Q: The target is an ArnR1-like winged helix-turn-helix domain-containing protein from Acidianus.

Target sequence: MSERKGKLSTIKIKIITFLCVGEASFKEIKDNVNLSTDSLKFHLADLQADGIVEITKKRYHLTKEGLLLCNEYSRTNVR

Starting nanobody, numbered sequentially along the chain: EVQLVESGGGLVQTGDSLRLSCAASGSTSGISRAAWFRQAPGKQRELVARVLSDGSTVYADFAKVRFTISRDTAKQTVYLQMSSLRPEDTAVYYCAVNAGRDHYWGQGTQVTVSS

The predicted pose of the binder on its target:
Amino acid sequence: MSERKGKLSTIKIKIITFLCVGEASFKEIKDNVNLSTDSLKFHLADLQADGIVEITKKRYHLTKEGLLLCNEYSRTNVR
Amino acid sequence: EVQLVESGGGLVQTGDSLRLSCAASGSTSGISRAAWFRQAPGKQRELVARVLSDGSTVYADFAKVRFTISRDTAKQTVYLQMSSLRPEDTAVYYCAVNAGRDHYWGQGTQVTVSS
């Protein structure tokens, strides 16, 4: 399994930055990123397969690798 | 026109306390989730603490004893109470919040702890 940082889609980046603040249920993510259920399932499955997110008791959270990506994509106006 | 307003940083001495504040001004939606991160010179940004929608909190190991994150739902403000500050706590502290469907990051507030 190999991730190329420059290939993450905008939608996956939005999911990662949302989860950077904290874990969330499927519905919380869906409401935040404004996706259909099927589209969100697809993206979350990809992120799980890439080792970026995990699910515990129906709540998604970033892995250690996901937190590193979160820090990278969590740019403020300063960057 | 939502802005994230951080305040409370400054220069303090070892052993002092500081309270950082973080609020999303101009938002009609409340802060649902929040986190504090910090970045010391030459280091990567690291998690300090987070508060989730149900009020539960998560802390980094270094923060569990000395720092407390809290949320004032009436003011839609998130706080980081820092106690027993040490020079190694010197960093720029960044707030990240979810409010409504949006996520925001502050520009950071400097905390400097002298010996």
């Amino acid at each position: 399994m190999s991730e190329r940082k420059g290939k993450l889609s905008t939608i996956k980046i939005k999911i990662i930055t949302f989860l950077c603040v904290g874990e969330a249920s499927f519905k919380e993510i869906k409401d935040n990123v404004n996706l259909s259920t099927d589209s969100l399932k697809f993206h979350l499955a990809d992120l799980q397969a890439d080792g970026i997110v995990e699910i515990t008791k129906k709540r998604y959270h970033l892995t250690k690798e996901g937190l590193l990506l979160c820090n990278e994509y969590s740019r403020t106006n300063v960057r | 026109e939502v802005q994230l307003v951080e305040s409370g940083g400054g220069l303090v001495q070892t052993g002092d306390s500081l309270r950082l504040s973080c609020a999303a001004s101009g938002s009609t939606s409340g802060i649902s989730r929040a986190a504090w991160f910090r970045q010391a010179p030459g280091k990567q940004r690291e998690l300090v603490a987070r508060v989730l929608s149900d009020g539960s909190t998560v802390y980094a190991d270094f923060a569990k004893v000395r720092f407390t994150i809290s949320r004032d739902t009436a003011k839609q403000t998130v706080y980081l109470q820092m106690s027993s500050l040490r020079p190694e706590d010197t960093a720029v502290y960044y707030c990240a919040v979810n409010a409504g469907r949006d996520h925001y990051w502050g520009q950071g507030t400097q905390v400097t702890v002298s010996s």

A: The structures and binding effects that follow, however believable, are computed rather than measured.

Q: What does S53T+H103T do? The binder's S53, in CDR2, grazes target E28, and its H103, in CDR3, rests on target T17.

A: Computed binding goes up, and this becomes the running best. T53 hydrogen-bonds to E28, while T103 still packs on T17. Target K14 gains a salt bridge with binder D102 and a hydrogen bond to the backbone of binder R101. The smaller residue at 103 may let CDR3 settle closer, though either substitution could be responsible.

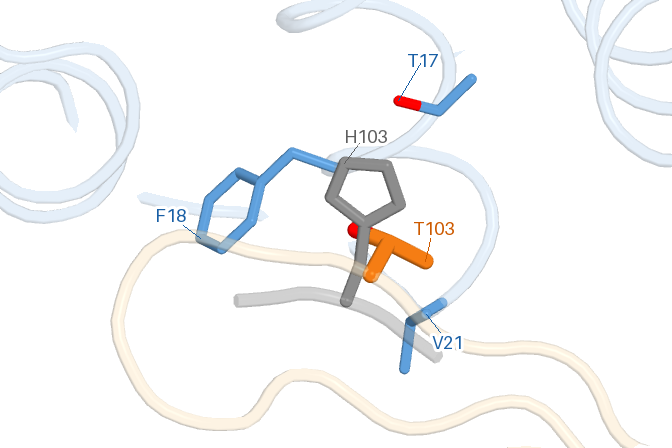
H103T beside target T17, F18 and V21, with the old side chain gray, the new one orange and target residues blue. Only one of the repeated predictions is pictured each time, with dashes for its possible hydrogen bonds; the text follows the consensus of the predictions, so the two can differ.

Q: What about L52T in CDR2, where leucine lies against target G22 and E23?

A: It scores below the running best. Threonine makes no lasting contact, probably being too short to reach that loop.

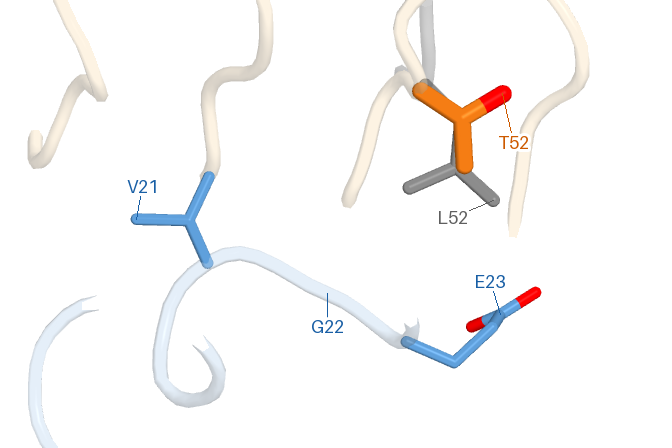
L52T with target V21, G22 and E23.

Q: Binder N98, in CDR3, packs on target F18 and V21. How does N98R fare?

A: Computed binding drops sharply, and the model cannot place the binder reliably. A long, charged side chain likely fits poorly against this hydrophobic patch.

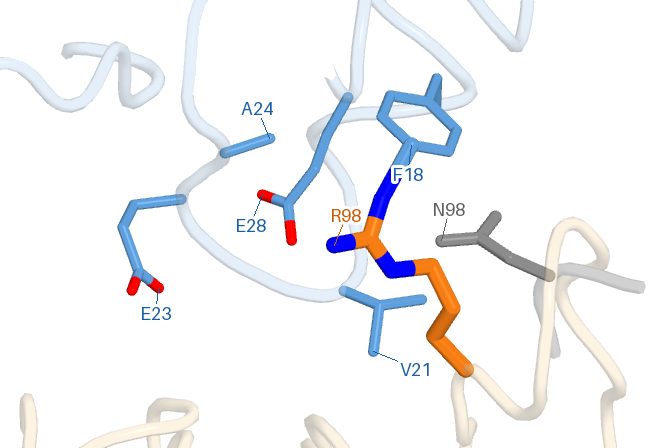
N98R near target F18, V21 and E23.

Q: And A96L, at the base of CDR3, where alanine only brushes target V21?

A: Computed binding is about the same, so alanine stays. Leucine packs on target C20 and V21, but binder R33, R50 and R101 each give up a contact, which may cancel the gain.

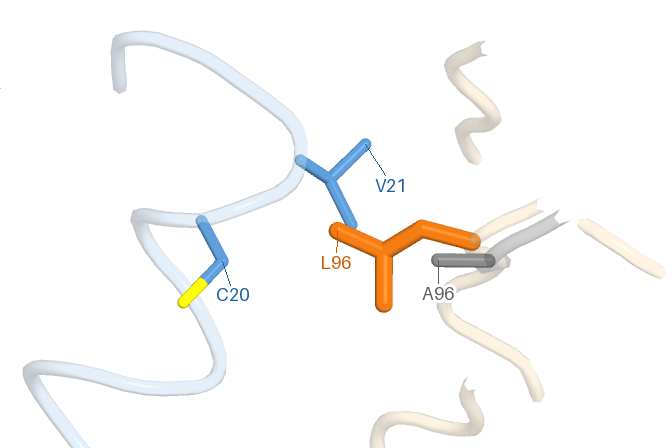
A96L with target C20 and V21.

Q: T53S+T103L changes the threonine bonded to target E28 and the one resting on target T17. What happens?

A: The variant scores far below the running best, with no trustworthy binding arrangement. Both threonines may matter, but their shares cannot be separated here.

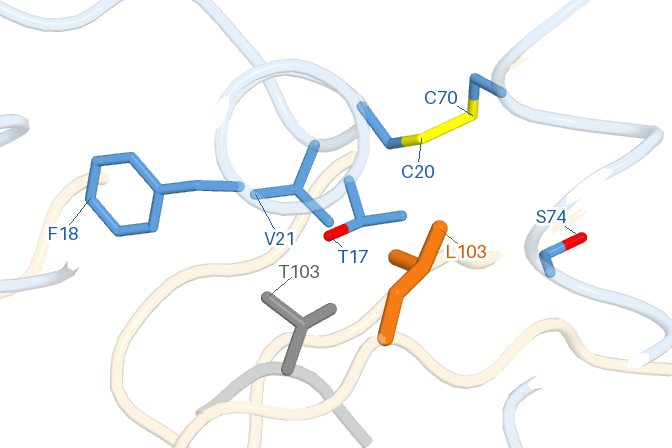
T103L near target T17, F18, C20 and V21.

Q: What of R50L+L52I in CDR2? R50 hydrogen-bonds to the backbone of target C20 and V21 and packs on V21 and G22; L52 lies on G22 and E23.

A: Computed binding falls steeply, and the binder's placement is uncertain. Leucine's side chain cannot supply arginine's hydrogen bonds, a plausible cause, though the altered branching at 52 could contribute.

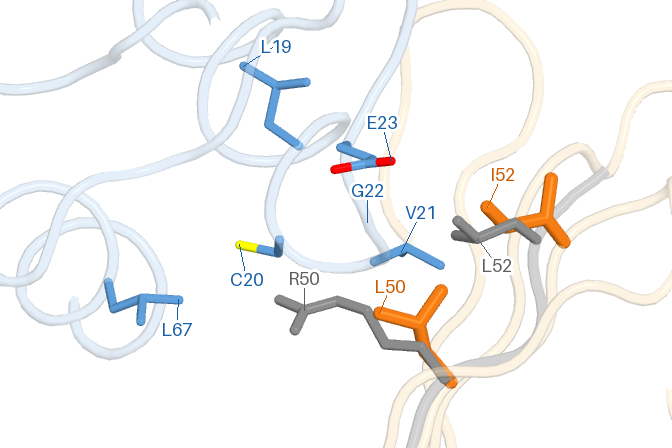
R50L+L52I laid onto the earlier design's pose, near target C20, V21, G22 and E23.

Q: In A34T+D102N, the CDR1 alanine scarcely meets target V21, and the aspartate pairs with target K14. What is the result?

A: It lands far below the running best, without a dependable pose. Asparagine lacks the charge for the salt bridge, and threonine may crowd position 34; either could explain it.

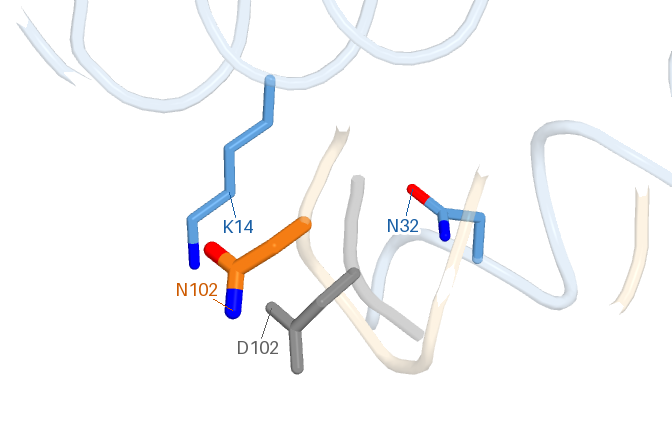
D102N with target K14 and N32.

Q: A34G+T53S+T103H trims that same alanine and restores the starting residues facing target E28 and T17. How does it compare?

A: Computed binding goes down, and the model is unsure where the binder sits. Undoing the earlier gain may be enough, so glycine's own effect is unknown.

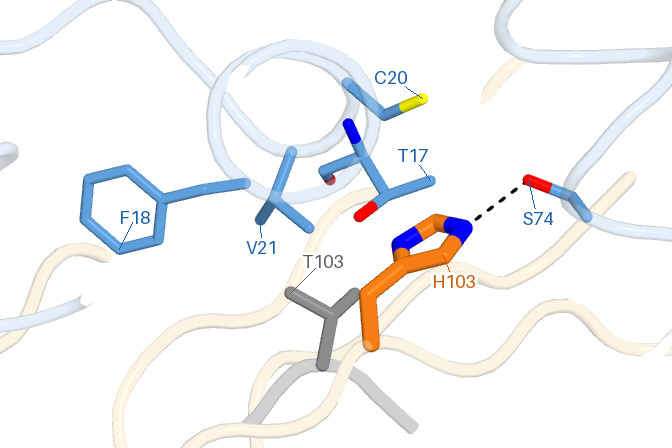
T103H near target T17, F18 and V21.

Q: What does T103L do alone, replacing the threonine against target T17?

A: This scores below the running best, again with no reliable placement. Leucine is bulkier and has no hydroxyl, which suggests the site prefers something small and polar.

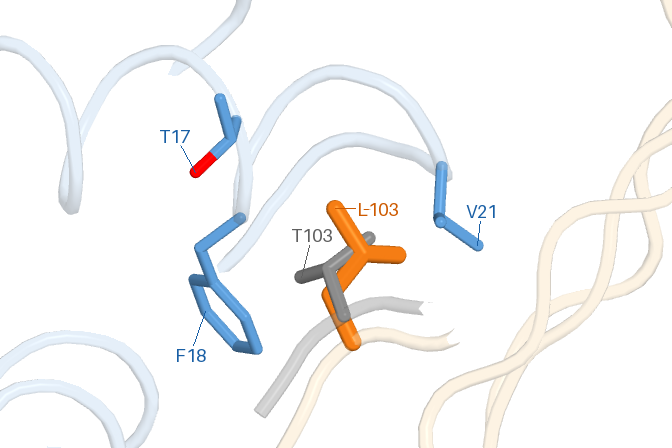
T103L with target T17, F18 and V21.

Q: And A99I+T103H in CDR3? A99 has no lasting target contact, while T103 packs on T17.

A: Computed binding declines. I99 stays clear of the target, and H103 both packs on and hydrogen-bonds to T17. However, binder R45 loses its bond to target S74, R50 its packing on V21, and R101 its backbone bond to K14. The ring may shift the binder, though it is not tested alone.

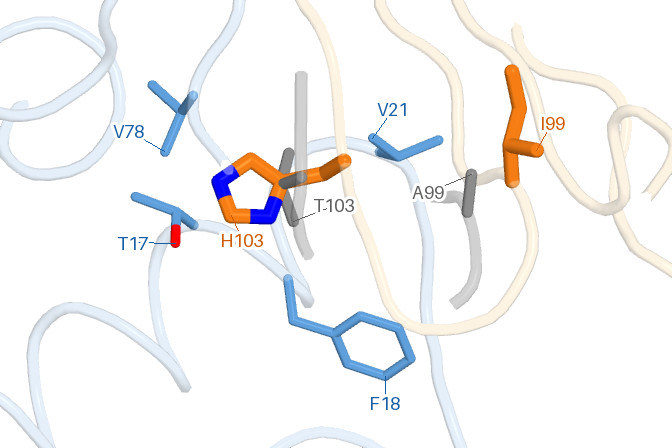
A99I+T103H near target T17, F18, V21 and V78.

Q: Binder R101 hydrogen-bonds through its backbone to target K14 and N32, bonds to the backbone of D31, and packs on N32 and N34. What does R101P do?

A: It comes in below the running best. Only the backbone bond to K14 survives, and binder R50 loses its bond to target C20. Proline's short, rigid ring probably cannot replace the contacts it removes.

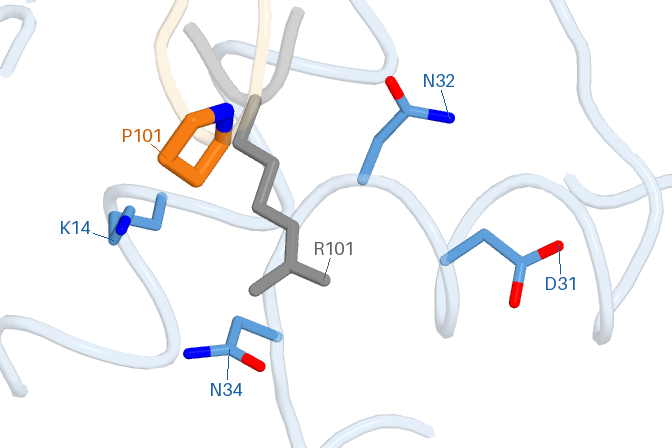
R101P with target K14, D31, N32 and N34.

Q: What about R101I, replacing that same arginine along target D31, N32 and N34?

A: Computed binding rises sharply, making this the running best. Isoleucine packs among target K14, F18, N32 and V33, and binder T103 gains hydrogen bonds to the backbone of T17 and F18. A branched hydrophobic side chain seems to fill a niche that neither arginine nor proline occupies.

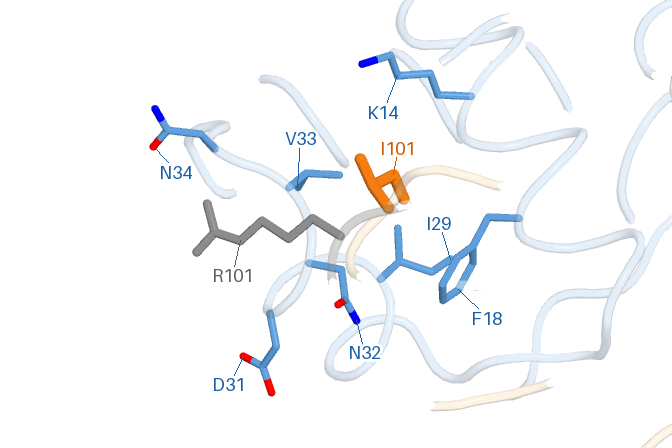
R101I among target K14, F18, N32 and V33.

Q: How about G30S, at a CDR1 position with no stable target contact?

A: It scores level with the running best and is not kept. Serine makes no steady contact either. A salt bridge appears between binder E1 and target R79, without evident benefit.

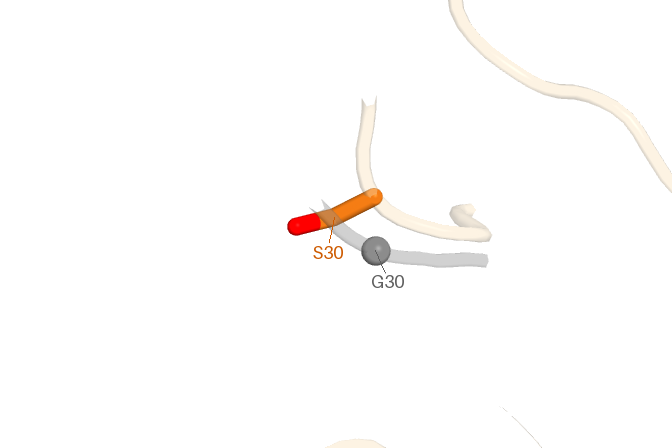
G30S, with no target residue close enough to draw.

Q: What happens with G30S+S32N+G100K? The two CDR1 residues have no lasting contacts, and G100 in CDR3 skims target F18 and N32.

A: The variant scores above the running best and replaces it. Binder S30 and N32 remain out of contact, while K100 bonds to the backbone of target D31 and packs on target N32. Binder R50 gains a salt bridge with E23, and L52 packs there too. I101 swaps its packing on target N32 for a backbone-to-backbone bond, while R33 and W105 each lose a packing contact. Lysine's reach may help, but it is not isolated.

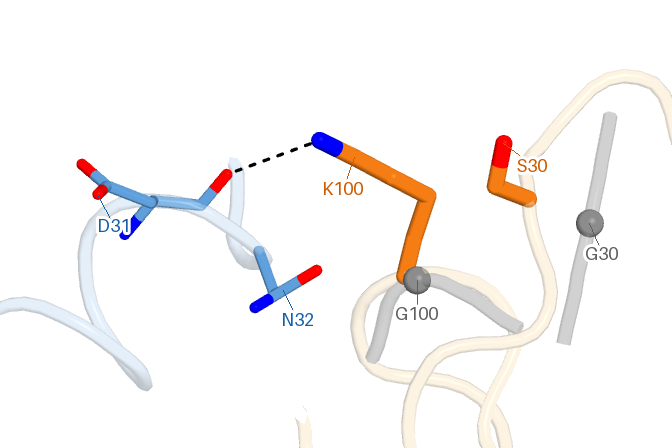
G100K and G30S, with target D31 and N32.

Q: Binder R33, in CDR1, packs on target F18, bonds to the backbone of G22 and E23, and pairs with E28. L52 rests on E23. What does R33P+L52W do?

A: Computed binding goes far down, and no convincing pose emerges. Proline can make none of those polar links, and tryptophan may be too large beside the target loop.

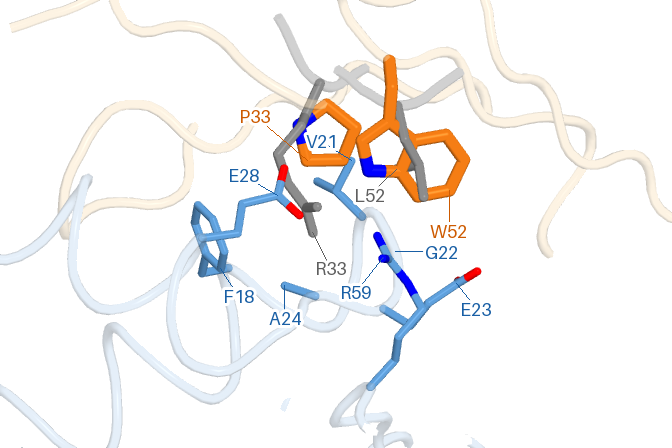
R33P+L52W laid onto the earlier design's pose, near target F18, G22, E23 and E28.

Q: And V58T+A99I, in CDR2 and CDR3, where neither residue holds a target contact?

A: Computed binding goes up, and both are carried forward. Neither new residue touches the target steadily. Binder N32 now hydrogen-bonds to target N32, T103 bonds to T17, and R33 packs on G22 again, while binder F37, L52 and K100 each lose a contact. The effect looks indirect, and the contacts do not clearly explain it.

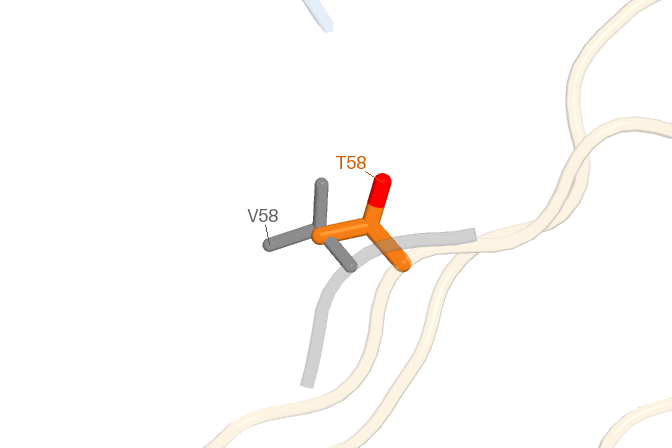
V58T, with no target residue near enough to draw.

Q: What of D102Q+T103Y? D102 pairs with target K14; T103 packs on and bonds to T17, and also bonds to the backbone of T17 and F18.

A: It scores far below the running best. Q102 hardly reaches K14, and Y103 packs on T17, C20 and V21 without those hydrogen bonds. Binder I101 loses its backbone bond to target N32, and R33 and Y104 lose packing. Extra bulk apparently cannot make up for the missing polar links.

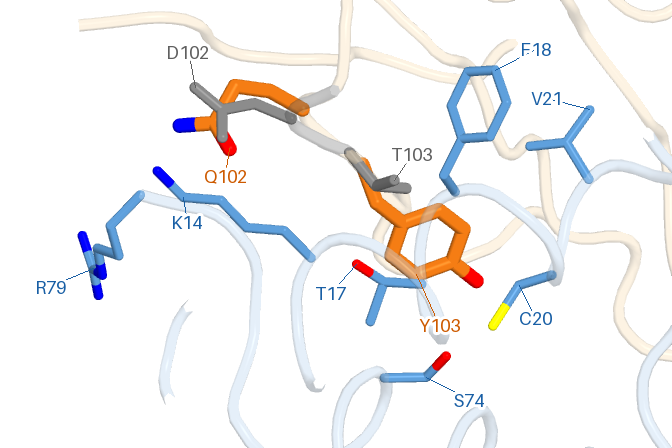
D102Q+T103Y near target K14, T17, C20 and V21.

Q: How does N32Q+T103S fare? Binder N32 bonds to target N32, and T103 holds target T17 and F18.

A: Computed binding goes down. Q32 only grazes its former partner, and binder R33 loses its bond to the F18 backbone. S103 keeps all of threonine's contacts, so the longer glutamine may be responsible, though the missing methyl could also matter.

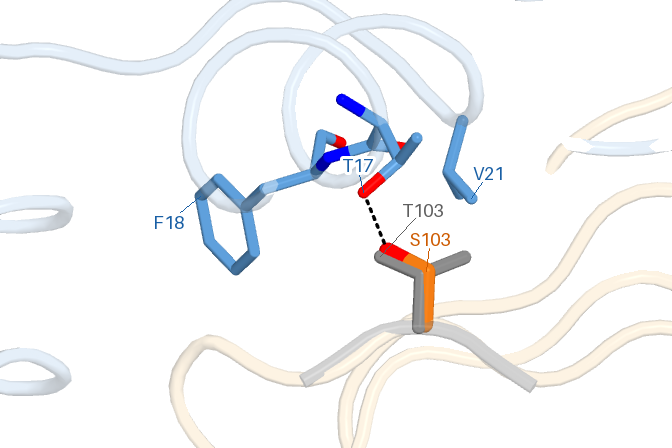
T103S with target T17, F18 and V21.

Q: Which design is best overall?

A: The one reached with V58T+A99I, which carries G30S+S32N+S53T+V58T+A99I+G100K+R101I+H103T. It scores far above the start, with a confidently predicted interface.

Final sequence: EVQLVESGGGLVQTGDSLRLSCAASGSTSSINRAAWFRQAPGKQRELVARVLTDGSTTYADFAKVRFTISRDTAKQTVYLQMSSLRPEDTAVYYCAVNIKIDTYWGQGTQVTVSS

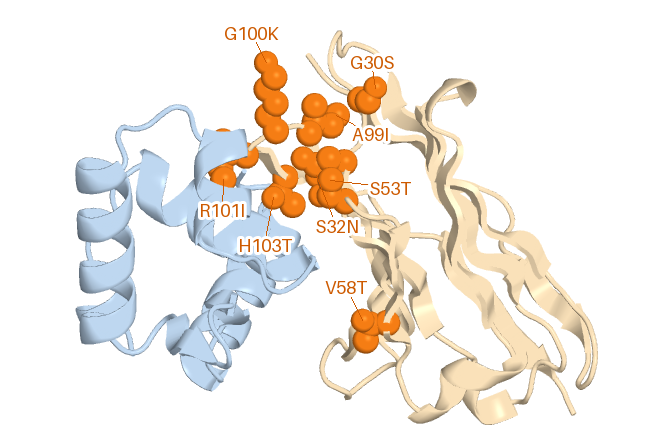
The final complex, with the target pale blue, the binder pale orange and side chains that differ from the start as orange spheres.

Q: What does this target want from a binder?

A: The predictions favor a branched hydrophobic residue at binder position 101, packed among target K14, F18 and V33; isoleucine there is the clearest single gain. Beside it, they favor aspartate at 102 for target K14 and a small hydroxyl-bearing residue, preferably threonine, at 103 for T17 and F18.

Binder arginines 33 and 50 hold the target backbone around V21 and G22, while R33 and T53 engage E28. Binder A35 and N98 cover V21, and N32 bonds to target N32. From the framework, W105 packs on target C20, C70 and S74, and R45 bonds to N71 and S74.

The predictions argue against arginine at 98, proline at 101, threonine at 52 and bulky residues at 103. Removing the charge at 33, 50 or 102 also looks costly, although each is tested only alongside another substitution.